# An antibody Fv against a helix-turn-helix domain

The surface this antibody covers is mostly helical: a short loop, the helix that follows it with an exposed arginine and tryptophan, and one face of a helix further along the chain. It belongs to a helix-turn-helix conjugative transposon-like domain-containing protein from the Terrabacteria group. All structures and binding outcomes here are predictions, with no measurements behind them.

Target: MDGQEKLLDYETIKAAVAGERWATEKVLAHYADYINELSTVEIRQANGKKKKVIDEDIRQRISLKLLEALPSFPLEQR

Starting Fv: VH: EVQLVESGAEVKKPGASVKVSCKASGYSFTFAYMTWVRQAPGQGLEWMGWILTLASKPNYAQRLQGRVTMTTDTSTSTAYMELRSLRSDDTAVYYCARDPVKISSDSEDWVAPWGQGTLVTVSS VL: DIQMTQSPSSLSASVGDRVTITCRASQSVSDHLNWYQQKPGKAPKLLISAASSLSSGVPSRFSGSGSGTDFTLTISSLQPDDFATYYCQQERKPPETFGQGTKLEIK

Computed backbone of the complex, before any changes:
């Protein structure tokens, strides 16, 4: 789905900043493709080929940084 | 599989502080709500607050503001709840519970284990 | 704060009975409502999440319904193991308050 191009509404961001769990989950779902892309690394397999995988530690840290930045987010998400 | 093990029972005098620990087994301590709930003898459940792990950002019940501190130590997968200026009506069993931060609505993997509870008795 | 009011506060029922416990929120919580079972001396156990989703390992005689402000927990055929106190909890908005509890006694 191309939810990355939709703007998060003012109510959802406000609620996530206020600690409402439903809103936090909605924000993370909205940016899931972007978070996954930033969390993708290449690893060398035993056969010498390179493979792209999601690094879960990076994914969690990026997700956390996104949530920490919410109070500064412009409501018109570009 | 995640298990939560809390610290042992404590007896305290009014005015003292107590710090209850909650150790999570496994590697899913990161990016979760660690919630604290207490239950006075013969009474219902009272939500005390939660802390979002990694961020160390708590959300406390207003009745406890100023007296409670919730922290985490990711290196030991342990959450802590400290309650200060204890009163006799703080006598309760203190529970911790873990809820992962959910990115999707897939409820099949939603698991919310609870600790076994820590009895804190406040008496003169 | 969102107040959660359960009804009844207690009830007695016989094995095989259909039991209904209700929970009302003072404002909408959408479907962000959990049901817990607690036996004496034990931590609460999650039965239902998201108003109607049965937690893993919970017998199918338990069901939840409702949305907004009015919610129901139903036990379709009461078993001896169902003697406990039941709590609802909203997770829509902190503080994530619990109902006062419903004690279910087996006749």
């Amino acid at each position: 789905m191309d939810g990355q191009e939709k703007l998060l509404d003012y109510e959802t961001i406000k609620a996530a900043v206020a600690g409402e769990r439903w809103a936090t989950e909605k924000v993370l779902a909205h940016y899931a493709d972007y978070i996954n892309e930033l969390s993708t690394v290449e690893i060398r397999q035993a056969n010498g080929k390179k493979k792209k995988v999601i690094d879960e530690d990076i994914r969690q840290r990026i997700s956390l940084k996104l949530l920490e930045a919410l109070p500064s987010f412009p409501l018109e998400q570009r | 599989e995640v298990q939560l093990v809390e610290s042992g029972a404590e007896v305290k005098k009014p005015g003292a502080s107590v710090k209850v620990s909650c150790k999570a087994s496994g590697y899913s301590f990161t990016f979760a709500y660690m919630t604290w709930v207490r239950q006075a003898p013969g009474q219902g459940l009272e939500w005390m607050g939660w802390i979002l792990t990694l961020a160390s950002k708590p959300n406390y019940a207003q009745r406890l503001q100023g007296r409670v501190t919730m922290t985490t130590d990711t290196s030991t997968s342990t959450a802590y709840m400290e309650l200060r200026s204890l009163r006799s009506d703080d006598t309760a069993v203190y529970y911790c519970a873990r809820d992962p931060v959910k990115i999707s609505s897939d409820s099949e993997d939603w698991v919310a284990p609870w600790g076994q509870g820590t009895l804190v008795t406040v008496s003169s | 704060d969102i107040q959660m009011t359960q009804s009844p506060s207690s009830l007695s029922a016989s094995v095989g009975d259909r039991v209904t416990i209700t929970c009302r929120a003072s404002q909408s919580v959408s479907d962000h409502l959990n049901w817990y079972q607690q036996k004496p001396g034990k931590a609460p156990k999650l039965l239902i999440s998201a108003a109607s989703s049965l937690s893993s390992g919970v017998p199918s005689r338990f069901s939840g319904s409702g949305s907004g402000t009015d919610f129901t927990l139903t036990i379709s055929s009461l078993q001896p193991d169902d003697f406990a106190t039941y709590y609802c909890q909203q997770e829509r908005k902190p503080p994530e308050t619990f109902g006062q509890g419903t004690k279910l006694e087996i006749k």

Binder residues carry H: or L: for the heavy or light chain, and target residues have no prefix. Numbering is sequential along each chain and follows no antibody scheme. Each mutant is compared with the parent, the best design so far.

Mutant 1. H:K102→S/L:E91→F replaces a CDR-H3 lysine lying against E25 and a CDR-L3 glutamate that grazes R21. Predicted affinity is lower, so the starting design remains the parent. The mutant cannot be placed reliably on the target, leaving no contacts to interpret.

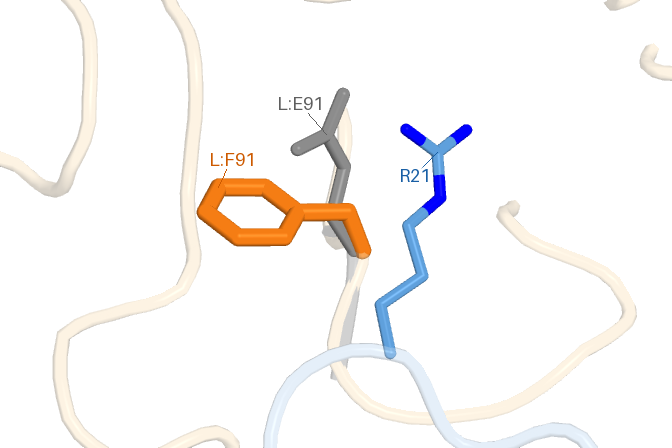
L:E91→F near R21, laid onto the parent's pose, with the old side chain gray, the new one orange and target residues blue. Each close-up shows one of several predicted models, with close polar atoms joined by dashes; the discussion ignores those that don't recur across predictions.

Mutant 2. H:Y33→W/L:E96→K changes two partners of R21: a CDR-H1 tyrosine resting against it and a CDR-L3 glutamate salt-bridged to it. The pair lowers predicted affinity and is dropped. The tryptophan spreads over G19, R21 and T24, but the lysine hardly reaches R21. Exchanging a salt bridge for a like charge probably outweighs the extra aromatic contact.

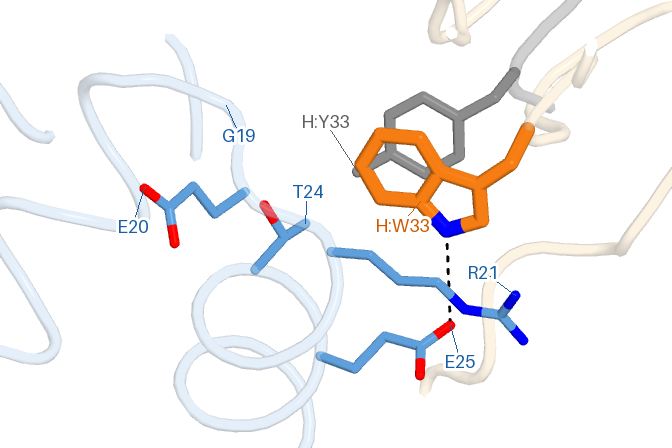
H:Y33→W with G19, E20, R21, T24 and E25.

Mutant 3. H:Y33→F/H:A55→W removes the hydroxyl from that tyrosine and enlarges a CDR-H2 alanine touching L64. Predicted affinity is far lower, and the parent stands. No dependable pose emerges. Tryptophan may be too bulky beside L64, though its effect is not isolated.

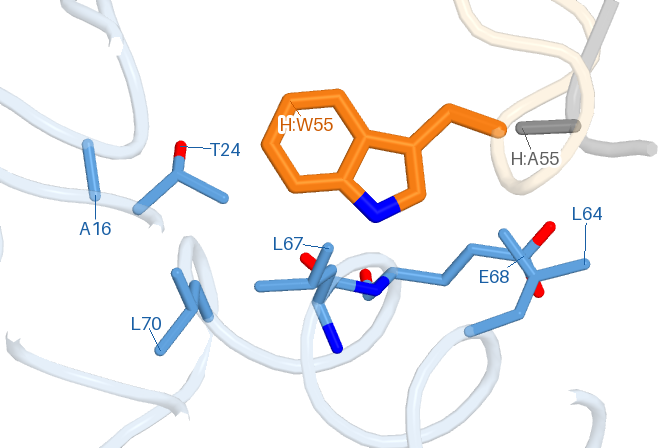
H:A55→W laid onto the parent's pose, near T24, L64, L67 and E68.

Mutant 4. H:S28→T/H:I103→F alters a CDR-H1 serine with no lasting target contact and a CDR-H3 isoleucine set against L28 and R59. Predicted affinity is essentially unchanged, and neither substitution is kept. The threonine stays clear of the target, while the ring meets the same two residues, apparently standing in for isoleucine.

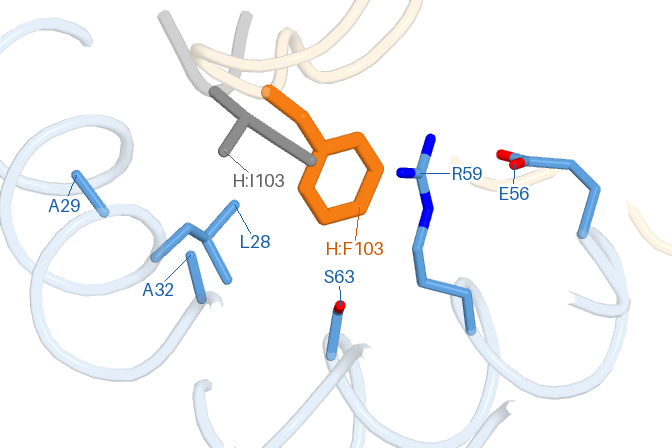
H:I103→F with L28, A29, A32, E56, R59 and S63.

Mutant 5. H:I103→F alone replaces the isoleucine at L28 and R59. Again predicted affinity holds about level, and the parent stays. The ring keeps L28 but leaves R59, and H:L54 picks up L64, perhaps an even trade.

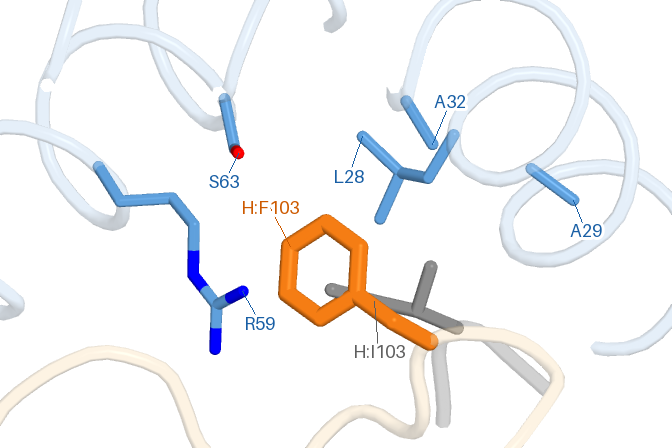
H:I103→F beside L28, A29, A32, R59 and S63.

Mutant 6. H:V101→L lengthens a CDR-H3 valine that only brushes L28. Predicted affinity is higher, and this becomes the parent. The leucine lies against E25. Across the interface, H:L54 gains Q60 and S63, and H:F31 exchanges L64 for R59. The extra reach seems to seat the heavy-chain loops better over both helices.

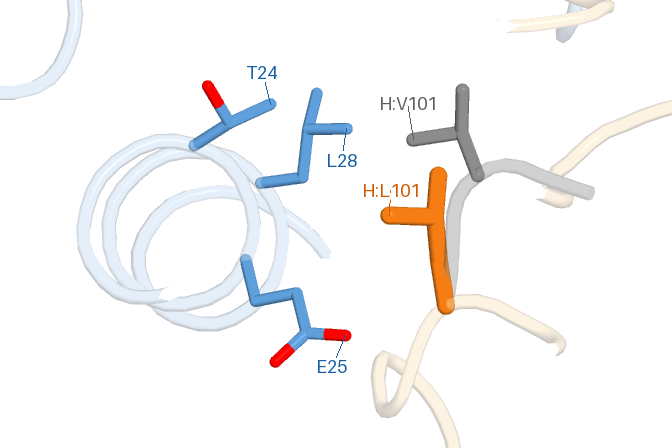
H:V101→L with T24, E25 and L28.

Mutant 7. H:L52→N/L:R92→Q replaces a CDR-H2 leucine in slight contact with T24 and L67, and a CDR-L3 arginine that lies along W22 and shares a backbone hydrogen bond with it. Predicted affinity falls sharply, and both are discarded. Without a trustworthy pose, losing the arginine's fit to W22 is only one possible cause.

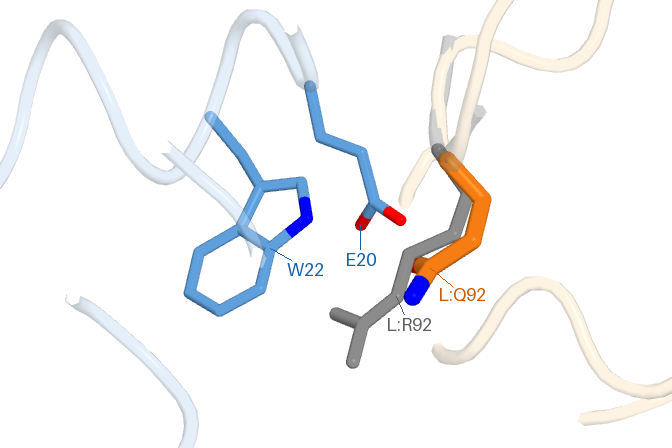
L:R92→Q laid onto the parent's pose, near E20 and W22.

Mutant 8. H:F31→N/H:Y33→F changes two CDR-H1 rings, the first covering R59, Q60 and S63, the second touching R21. The result is lower predicted affinity, so the parent is retained. The asparagine just skims R59. H:F33 contacts R21 and T24, and R21 gains a hydrogen bond from H:T35 but loses the salt bridge it has with L:E91 in the parent. The missing ring at H:31 is a likely cost, though either substitution could contribute.

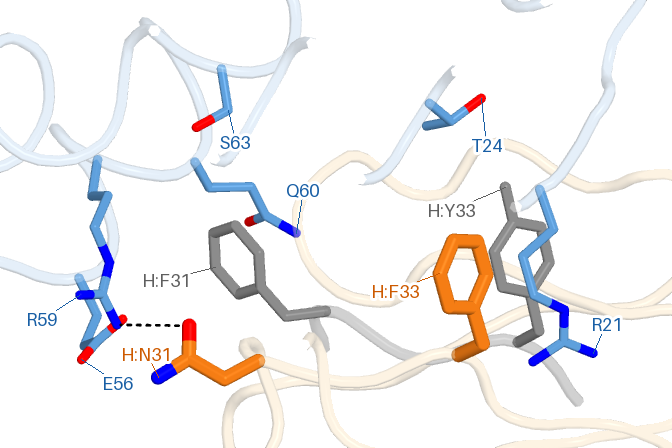
H:F31→N/H:Y33→F with R21, T24, R59, Q60 and S63.

Mutant 9. H:S28→T by itself adds a methyl group to a serine that has no persistent target contact. Predicted affinity drops, and the serine stays. The threonine does not engage the target either. H:L54 loses S63, but the contacts offer no clear explanation.

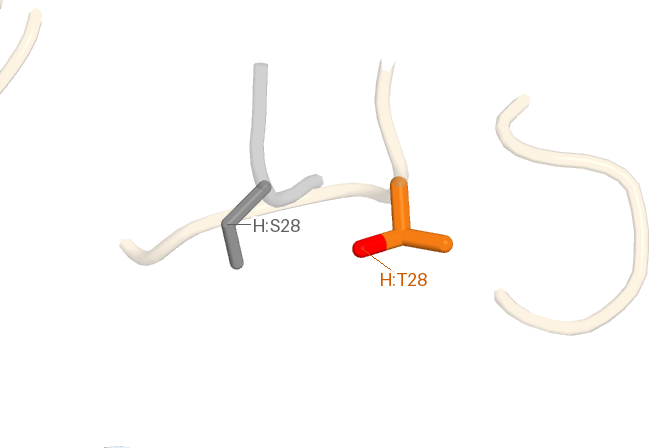
H:S28→T, with the parent laid onto the mutant's pose and no target residue close enough to draw.

Mutant 10. H:K102→S/L:E91→F returns, now alongside H:L101. In this parent the lysine only grazes E25 and A29, and the glutamate is salt-bridged to R21. Predicted affinity rises, and both substitutions are carried forward. The serine hydrogen-bonds to E25, with a backbone bond as well, and the phenylalanine lies against R21 and W22. H:I103 gains A32, I35 and a backbone hydrogen bond with R59. The same pair lowers predicted affinity in mutant 1, so H:L101 presumably positions CDR-H3 to make this arrangement possible.

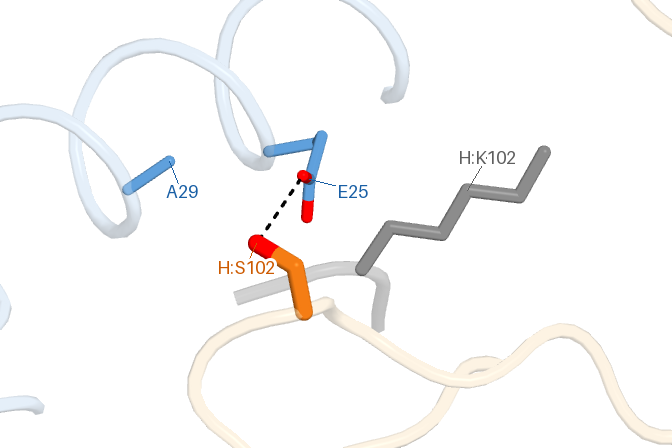
H:K102→S with E25 and A29.

Mutant 11. H:I103→F now replaces an isoleucine nestled among L28, A32 and I35, with a backbone hydrogen bond to R59. This time predicted affinity is far lower, and isoleucine is kept. The ring touches L28 and R59 but gives up A32, I35 and the hydrogen bond, while H:F31 loses S63 and L:F91 loses R21. A ring tolerated in the starting design seems not to fit the more closely seated loop.

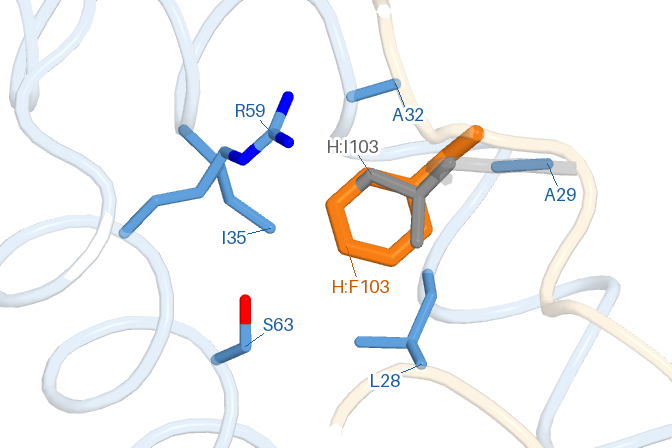
H:I103→F among L28, A32, I35 and R59.

Mutant 12. H:F31→N alone removes the ring over R59, Q60 and S63. A large fall in predicted affinity leaves the parent in place. The asparagine hydrogen-bonds to S63, but the pose shifts, breaking hydrogen bonds from H:T30 to Q60 and from H:S102 to E25. A small polar group apparently cannot replace the ring's broad support on this helix.

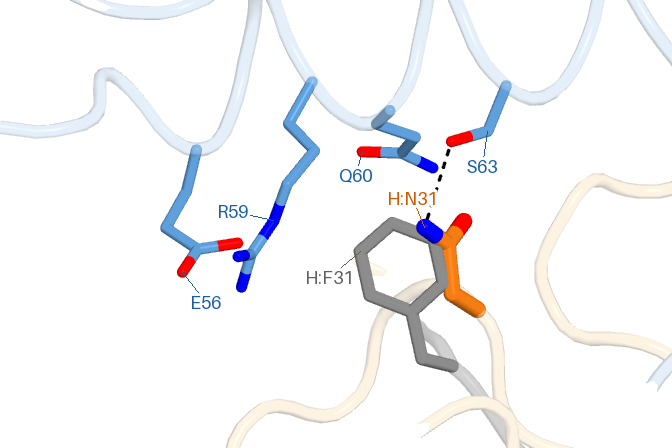
H:F31→N with E56, R59, Q60 and S63.

Mutant 13. H:A55→T/L:P94→S changes the alanine, now only just reaching L64, and a CDR-L3 proline resting on E20. Predicted affinity is higher, making this the new parent. The threonine settles against L64, and the serine makes side-chain and backbone hydrogen bonds with E20. These gains seem to outweigh H:L54 leaving L64 and H:I103 leaving L28, although the credit cannot be divided between the substitutions.

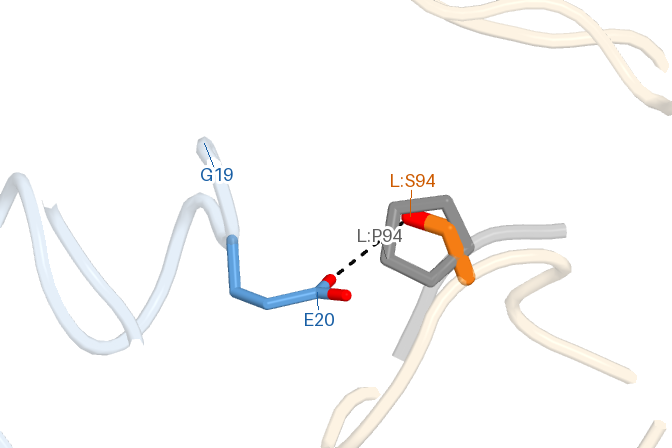
L:P94→S with G19 and E20.

Mutant 14. H:I103→F/L:S55→E replaces the isoleucine, here against A32, I35 and R59, and a CDR-L2 serine with no stable target contact. The mutant has lower predicted affinity and is set aside. The glutamate finds no partner, the ring moves to E25 and A29, and H:S102 loses its hydrogen bonds to E25. A displaced CDR-H3 is the likely cause.

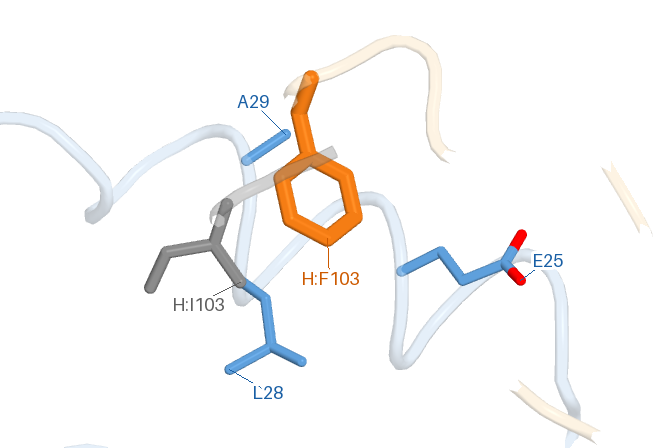
H:I103→F near E25, L28 and A29, with the parent laid onto the mutant's pose.

Mutant 15. H:S28→T/H:F31→N alters both the noncontacting serine and the ring on R59, Q60 and S63. Predicted affinity is much lower, and neither is kept. The threonine remains unengaged, the asparagine makes only glancing contact with E56, R59 and Q60, and H:I103 trades I35 for L28. As in mutant 12, loss of the ring probably dominates.

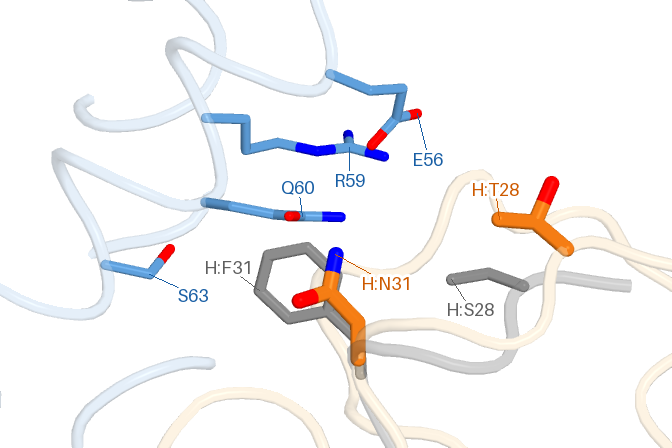
H:S28→T/H:F31→N with E56, R59, Q60 and S63.

Mutant 16. H:I103→F alone replaces the isoleucine that contacts A32, I35 and R59 and holds the backbone hydrogen bond to R59. Predicted affinity comes out lower, so the parent stands. The ring lies on L28, A29 and A32 without that bond. H:S102 again loses its bonds to E25, and H:T55 leaves L64. This suggests the ring is enough to account for mutant 14.

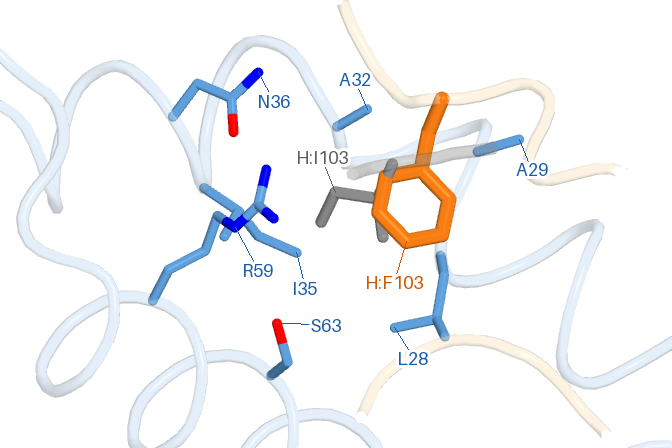
H:I103→F with L28, A29, A32, I35 and R59.

Mutant 17. H:L52→G/L:E96→D removes a side chain that brushes T24 and shortens the glutamate that lies against R21, salt-bridged to it and close to the like-charged E20. Predicted affinity falls steeply, and the pair is rejected. Aspartate keeps the bridge without the packing, and glycine makes no lasting contact. H:T30 loses its bond to Q60, and H:T55 loses L64. A more flexible CDR-H2, a looser hold on R21, or both may be responsible.

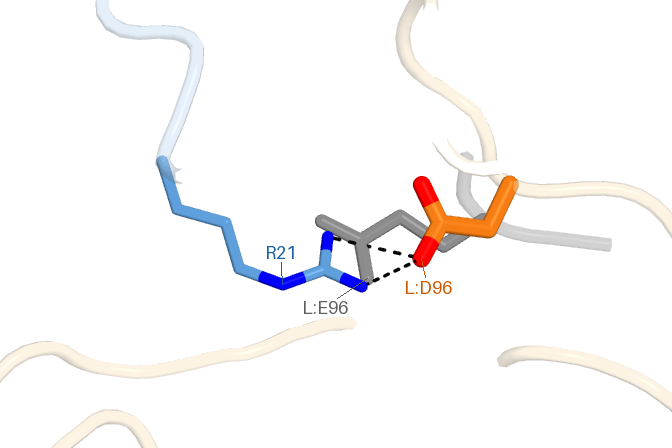
L:E96→D with R21.

The best design is mutant 13, which carries H:A55→T/H:V101→L/H:K102→S/L:E91→F/L:P94→S. Its predicted affinity is far higher than that of the starting Fv, and its interface is modelled with confidence.

Final Fv: VH: EVQLVESGAEVKKPGASVKVSCKASGYSFTFAYMTWVRQAPGQGLEWMGWILTLTSKPNYAQRLQGRVTMTTDTSTSTAYMELRSLRSDDTAVYYCARDPLSISSDSEDWVAPWGQGTLVTVSS VL: DIQMTQSPSSLSASVGDRVTITCRASQSVSDHLNWYQQKPGKAPKLLISAASSLSSGVPSRFSGSGSGTDFTLTISSLQPDDFATYYCQQFRKSPETFGQGTKLEIK

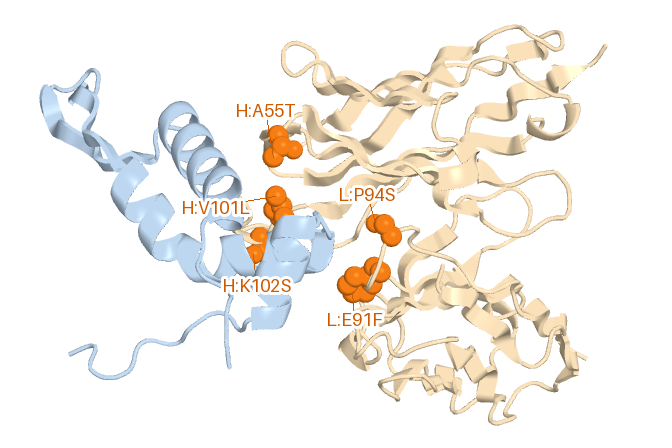
The whole final complex, with the target pale blue, the binder pale orange and side chains that differ from the start as orange spheres.

The predictions favor a binder that surrounds R21 with acids and rings. H:D99 and L:E96 pair with its charge, while H:Y33, H:W50 and L:F91 offer flat faces suited to an arginine. Next to it, L:H32, L:F91 and L:R92 cover W22, and L:R92 also forms a salt bridge with E11. Small hydrogen-bonding side chains at L:94 and H:102 appear to suit E20 and E25, and threonine at H:55 suits L64, though each of these, like L:F91, is tested only as part of a pair. Along the helices, the models prefer a ring at H:31 over R59, Q60 and S63, leucine at H:101 against E25 and L28, and isoleucine at H:103 against A32, I35 and R59.

The predictions disfavor asparagine at H:31 and, once CDR-H3 is closely seated, phenylalanine at H:103. Threonine at H:28 brings no predicted benefit and can cost. On the weaker evidence of paired substitutions, they also argue against reversing or shortening the acid at L:96, glycine or asparagine at H:52, tryptophan at H:55 and glutamine at L:92. These preferences depend on their neighbors: H:S102 with L:F91 raises predicted affinity only after H:L101 is in place.